Engineer: How can a nanobody grip a largely helical surface where small greasy patches lie among charged side chains? The target is a DUF4259 domain-containing protein from Rubritalea.

Target: MAAWGTKTFEEDTANDWIQELIDSEDAREFLSESLSIDPGYIEADQAAIVLAASETLIALLDEPRIGVPGELVDWVGDNECDDVSDLPEVALPALAKVLGKESELREIWSDSEDFDGWLENIESMREVITQMAQL

Starting nanobody: QWQLVESGGGLVQAGGSLRLSCTASGFTLSDADNGWYRQTAGNEREWVAFIIVEGLAVYADSVKGRFTISRDNAKNTVYLQMNSLKPEDTAVYYCAALPPGRDGEFHWGQGTPVTVSS

Here is the predicted structure of the unmutated complex.
Amino acid sequence: MAAWGTKTFEEDTANDWIQELIDSEDAREFLSESLSIDPGYIEADQAAIVLAASETLIALLDEPRIGVPGELVDWVGDNECDDVSDLPEVALPALAKVLGKESELREIWSDSEDFDGWLENIESMREVITQMAQL
Amino acid sequence: QWQLVESGGGLVQAGGSLRLSCTASGFTLSDADNGWYRQTAGNEREWVAFIIVEGLAVYADSVKGRFTISRDNAKNTVYLQMNSLKPEDTAVYYCAALPPGRDGEFHWGQGTPVTVSS
Repeated sequence: MAAWGTKTFEEDTANDWIQELIDSEDAREFLSESLSIDPGYIEADQAAIVLAASETLIALLDEPRIGVPGELVDWVGDNECDDVSDLPEVALPALAKVLGKESELREIWSDSEDFDGWLENIESMREVITQMAQL
Repeated sequence: QWQLVESGGGLVQAGGSLRLSCTASGFTLSDADNGWYRQTAGNEREWVAFIIVEGLAVYADSVKGRFTISRDNAKNTVYLQMNSLKPEDTAVYYCAALPPGRDGEFHWGQGTPVTVSS
């Protein structure tokens, strides 16, 4: 895993995902698929994609969080994406999986000095997603 | 030391209703996010309904308006009320709980089979 910090876009998989989103023909479907995870063990790349998609939902439905790359911020501002107001509901169980012990990404971070930072990033994301799902 | 026990599954005609129950022992359900998942033969488990610690309930599109998740904290039990059942709802239904924070362990029940006949 090539990461340089604990925030969502401080690693390669999430940054590569931005280009795939921008190049997608149906951004809503791409976001929905990114959040569709198997209930079993989740690999680190898929977990990183869930986090990237969740950040993008926040950016689309509220405002970009600190650390969201300028390319994604620009895409959000210019995008005519179909309505994604229902996707926060899909993100909540997906985020629960990323945070759980059946998550390779959690396993990688849990032995790190940066585990609390990683948890805090995702827990703060979950709080925003929860507020959006309640609207 | 912990356990989740599902009950309430069975055979029902299409259009009918069932109520699934999941009782926790060894931990407090209301301290965790809780969910119902289901698995059809030859497929992976899929998410059905989820209720977070804060009490917000969310549903997969395929069950919205037909299924309701709820929690009775006094009984340490989470429920899934399933109405207007369809043959495609046939599956083994699993209860799950994910305590928040550094614990992170996702607890699974043993599953309760539901068969919806046409």

Analyst: Every structure and binding effect here is a computed estimate, not a measurement. Numbering runs sequentially along each chain, and all swaps are in the binder.

Engineer: Tag leucine in place of Ile52: better, worse or tie?

Analyst: Predicted far worse. Ile52, in CDR2, rests against target Thr130, and the mutant has no reliable pose. Only the branching changes, so shape may matter here.

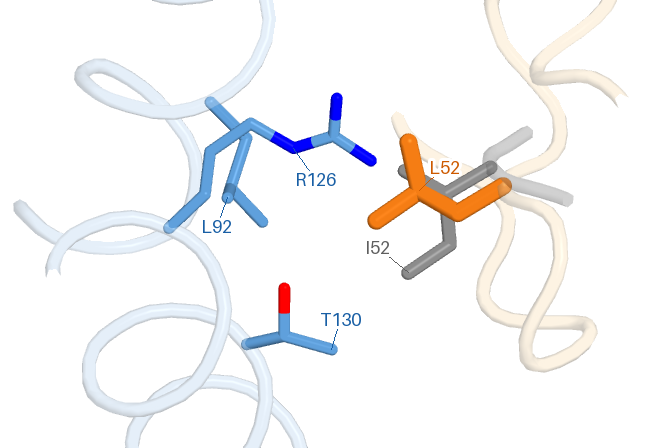
Leucine (orange) in place of Ile52 (gray), with target Leu92, Arg126 and Thr130 (blue). The close-ups each come from a single predicted structure, whose polar contacts are dashed; some don't hold up in repeat predictions, and the text doesn't count them.

Engineer: Before I order asparagine in place of Ile52, tyrosine in place of Leu56 and glutamate in place of Asp103, do they hurt binding?

Analyst: Yes, predicted binding suffers badly. Ile52 and Leu56 cover target Thr130, Ala133 and Gln134, while Asp103's backbone bonds to target Lys101. No convincing complex remains, and the swaps cannot be judged separately.

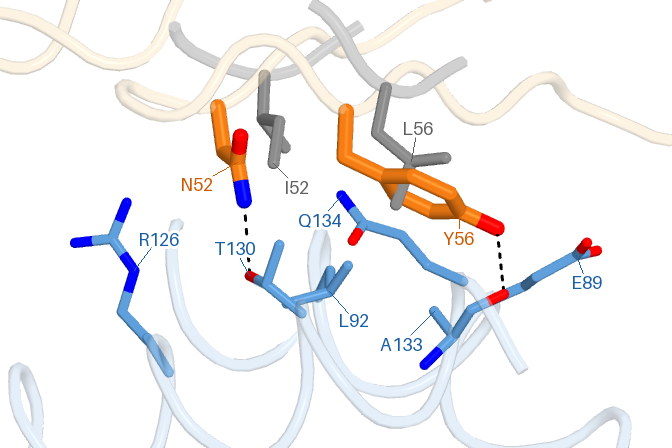
Tyrosine in place of Leu56 and asparagine in place of Ile52, with target Thr130, Ala133 and Gln134.

Engineer: Estimate the effect of valine in place of Leu29 with isoleucine in place of Leu98.

Analyst: It likely improves binding, and becomes the baseline. Position 29, in CDR1, has no lasting contact either way. In CDR3, position 98 releases target Ala96, while Glu105 gains a salt bridge to target Lys101. Perhaps the loop settles differently.

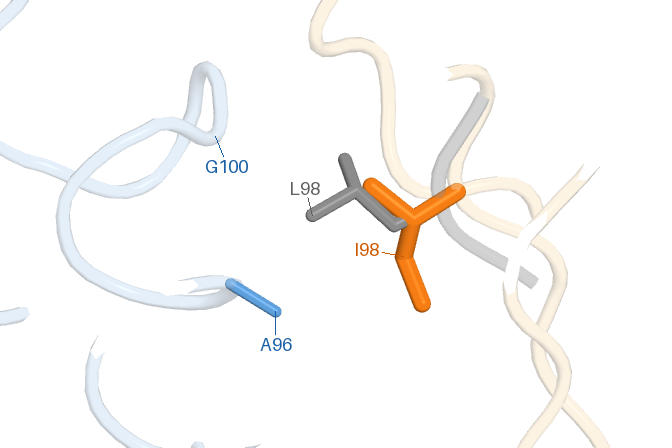
Isoleucine in place of Leu98, with target Ala96 and Gly100.

Engineer: Is binding preserved with serine in place of Val53 and arginine in place of Phe106?

Analyst: No, it is predicted to fall. The pose shifts, position 53 stops grazing target Arg126, and position 106 leaves target Lys97 to brush target Pro39. A positive charge may suit that lysine less than a ring does.

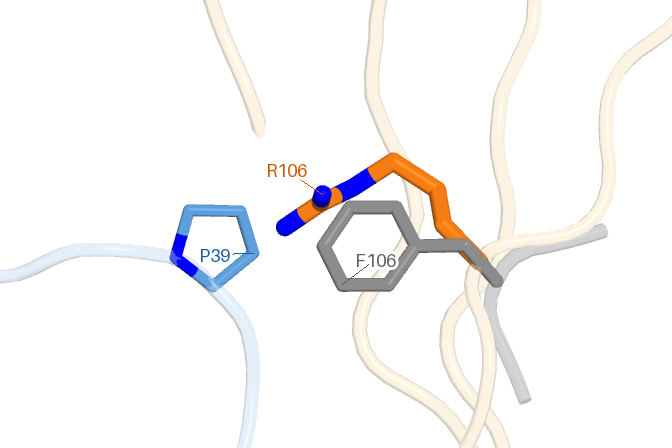
Arginine in place of Phe106, with target Pro39 and the old binder overlaid on the new pose.

Engineer: On this baseline, is leucine in place of Ile52 better, worse or a tie?

Analyst: Again predicted far worse. Isoleucine's packing against target Thr130 gives way to an uncertain pose.

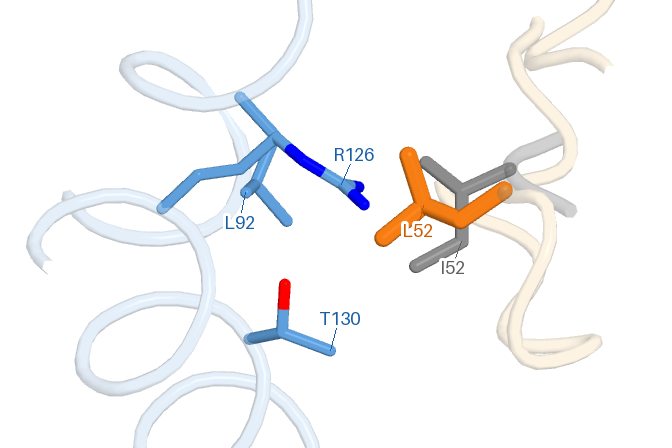
Leucine in place of Ile52, with target Leu92, Arg126 and Thr130.

Engineer: Would threonine in place of Leu56, alanine in place of Gly101 and tyrosine in place of Glu105 hurt?

Analyst: Yes, modelled binding suffers greatly, with no dependable pose. Tyrosine cannot keep the salt bridge to target Lys101, threonine offers target Ala133 and Gln134 less nonpolar surface, and alanine adds bulk near target Glu123. Any could contribute.

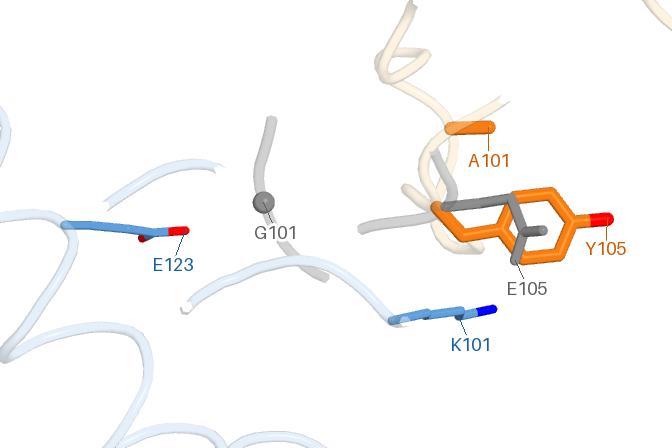
Tyrosine in place of Glu105 and alanine in place of Gly101, overlaid on the earlier pose with target Lys101 and Glu123.

Engineer: What is your estimate for glycine in place of Glu54, asparagine in place of Gly101 and leucine in place of Gly104?

Analyst: They likely impair binding severely, leaving the placement unclear. Glu54 pairs with target Arg126, Gly101 skims the surface, and Gly104 bonds backbone to backbone with target Lys101. Lost charge or a crowded loop could explain it.

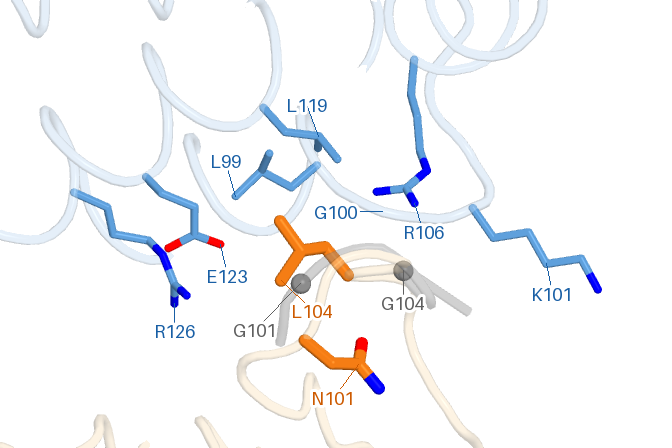
Leucine in place of Gly104 and asparagine in place of Gly101, with target Lys101, Arg106 and Glu123.

Engineer: Does binding survive leucine in place of Ile52, leucine in place of Pro100 and tryptophan in place of Phe106?

Analyst: It is predicted to survive and improve, making this the baseline. The larger ring of Trp106 covers target Ala96 as well as Lys97. Leu52 reaches target Leu92 besides Thr130, and Leu100 grazes target Arg126 where proline has no stable contact. Gly101's backbone gains a bond to target Glu123, though some framework contacts go.

Since Leu52 fares badly alone, its fit apparently depends on the accompanying swaps.

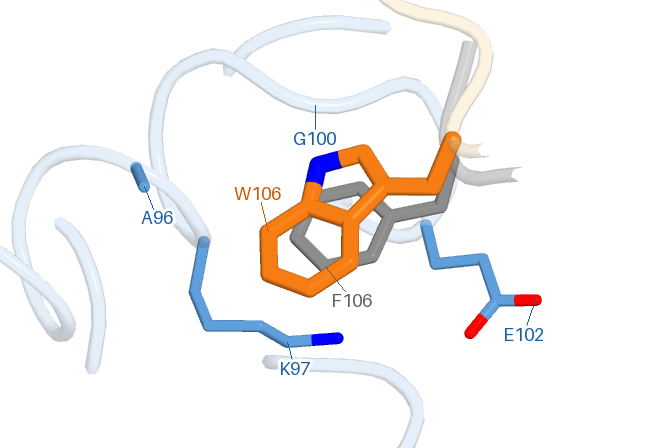
Tryptophan in place of Phe106, with target Ala96 and Lys97.

Engineer: How would you tag arginine in place of Glu54 with leucine in place of Ile98?

Analyst: Far worse in the prediction, without a credible pose. Ile98 has no lasting contact and the starting design tolerates leucine there. Suspicion therefore falls on Arg54, which would repel target Arg126 where glutamate attracts it.

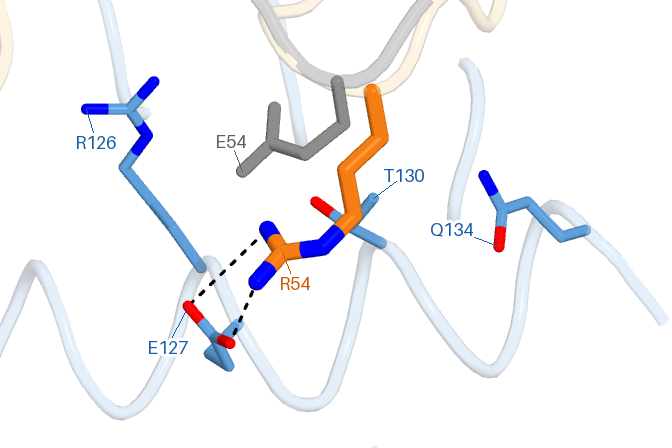
Arginine in place of Glu54, with target Arg126 and Thr130.

Engineer: Before ordering tyrosine in place of Arg102 and aspartate in place of Gly104, should I expect harm?

Analyst: Yes, expect much weaker binding and an unresolved pose. Arg102 lies against target Phe115 and Leu119, pairs with target Asp116 and bonds through its backbone to target Arg106. Tyrosine lacks the charge, and aspartate may disturb Gly104's backbone bond to target Lys101.

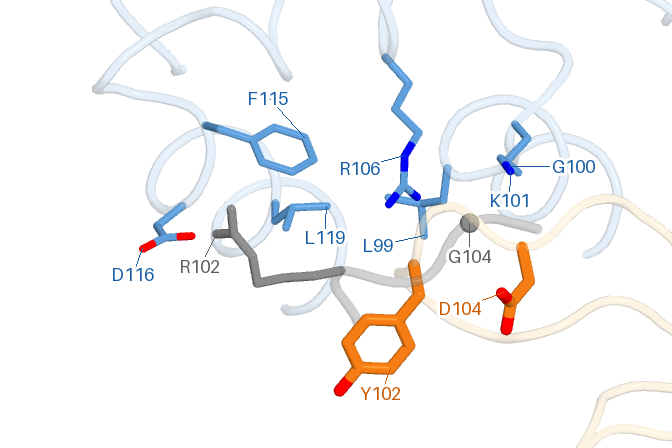
Tyrosine in place of Arg102 and aspartate in place of Gly104, with target Lys101, Phe115 and Asp116.

Engineer: Does leucine in place of Phe50 improve, impair or maintain binding?

Analyst: It likely improves it, and joins the baseline. This CDR2 position keeps target Pro93 and trades target Ala96 for Leu92. A smaller, branched side chain seems to fit this hydrophobic patch better than a flat ring.

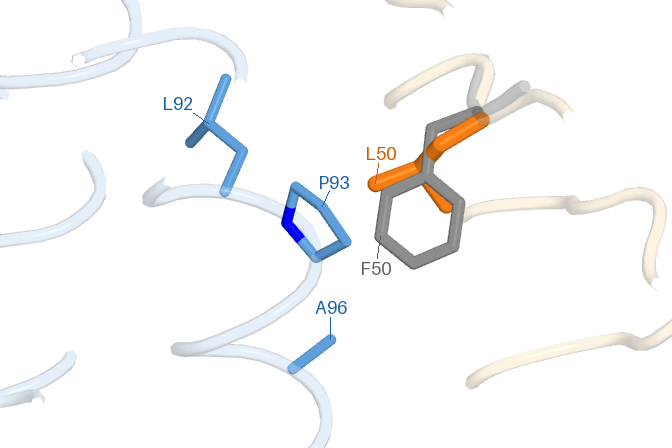
Leucine in place of Phe50, with target Leu92, Pro93 and Ala96.

Engineer: Is binding retained with tyrosine in place of Val53, serine in place of Glu54 and glutamine in place of Gly104?

Analyst: No, computed binding drops sharply, and no clear pose emerges. Serine removes the acid facing target Arg126, tyrosine adds bulk beside it, and glutamine may strain the backbone that meets target Lys101. Their shares are unknown.

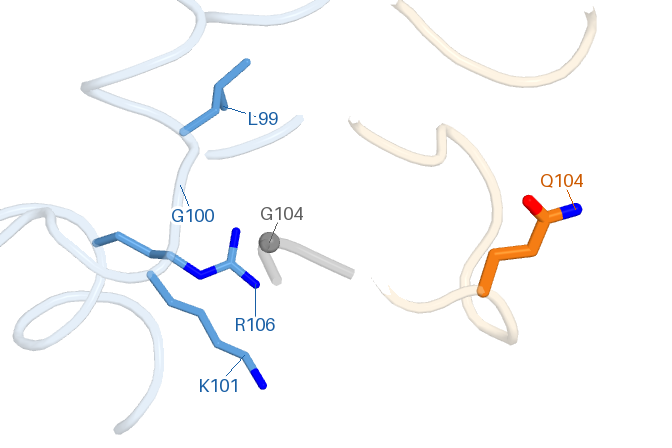
Glutamine in place of Gly104, overlaid on the earlier pose with target Gly100 and Lys101.

Engineer: Better, worse or tie for serine in place of Asp33?

Analyst: Predicted far worse. CDR1 loses its salt bridge to target Arg126. Other contacts go too, including Glu105's bridge to target Lys101 and Arg102's packing with target Leu119, suggesting that this aspartate steadies the wider interface.

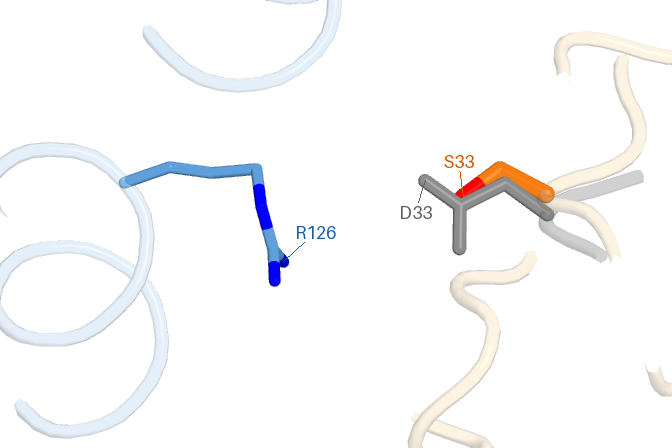
Serine in place of Asp33, with target Arg126.

Engineer: If I order arginine in place of Tyr59, does binding suffer?

Analyst: No, it is predicted to be essentially neutral, and the baseline keeps tyrosine. Neither side chain at this CDR2 position holds the target, although framework Glu44 gains a hydrogen bond to the backbone of target Gly40.

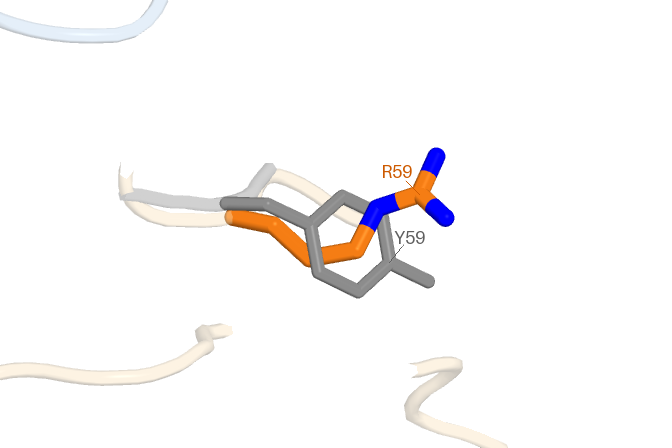
Arginine in place of Tyr59, with no target residue close enough to draw.

Engineer: Estimate the effect of glutamate in place of Leu56.

Analyst: It likely impairs binding greatly. Glutamate keeps leucine's contact with target Gln134, adds a hydrogen bond to it and reaches target Thr130, so the contacts don't explain the loss. Stripping water from an unpaired charge is one possible cost.

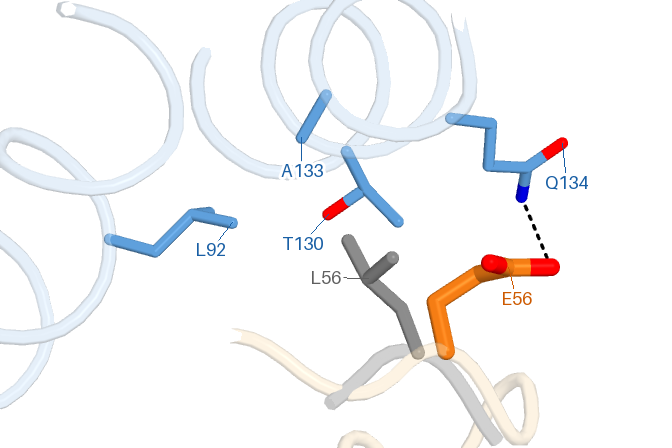
Glutamate in place of Leu56, with target Thr130, Ala133 and Gln134.

Engineer: Is binding preserved with threonine in place of Leu56, threonine in place of Tyr59 and aspartate in place of Gly104?

Analyst: No, predicted binding is much reduced, with no trustworthy pose. Tyr59 has no lasting contact, so disturbing Leu56 against target Gln134 or Gly104 against target Lys101 seems the likelier cause.

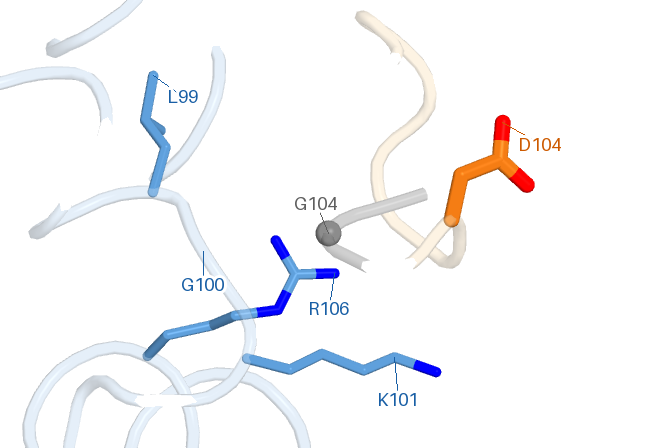
Aspartate in place of Gly104, overlaid on the earlier pose with target Gly100 and Lys101.

Engineer: Which design comes out best?

Analyst: The one carrying Val29, Leu50, Leu52, Ile98, Leu100 and Trp106, predicted to bind far better than the start and in a confident pose.

Final nanobody: QWQLVESGGGLVQAGGSLRLSCTASGFTVSDADNGWYRQTAGNEREWVALILVEGLAVYADSVKGRFTISRDNAKNTVYLQMNSLKPEDTAVYYCAAIPLGRDGEWHWGQGTPVTVSS

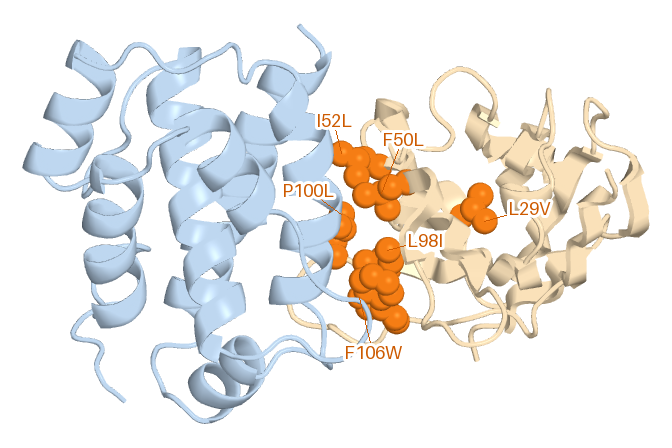
The final complex, with the target pale blue, the binder pale orange and the changed side chains as orange spheres.

Engineer: What does this target want from a binder?

Analyst: The predictions favor hydrophobic packing flanked by matched charges. Trp47, Leu50 and Leu52 cover the patch around target Leu92 and Pro93, Trp106 lies over target Ala96 and Lys97, and nonpolar Leu56 meets target Gln134. Acids at 33 and 54 face target Arg126, Glu105 pairs with target Lys101, Arg102 with target Asp116, and Lys64 with target Glu89.

They also favor keeping the binder's glycines at 101 and 104, whose backbones bond to the target, though these are only ever replaced alongside other swaps. They disfavor removing the acids facing target Arg126, putting an acid at 56, or introducing Leu52 without its companion swaps.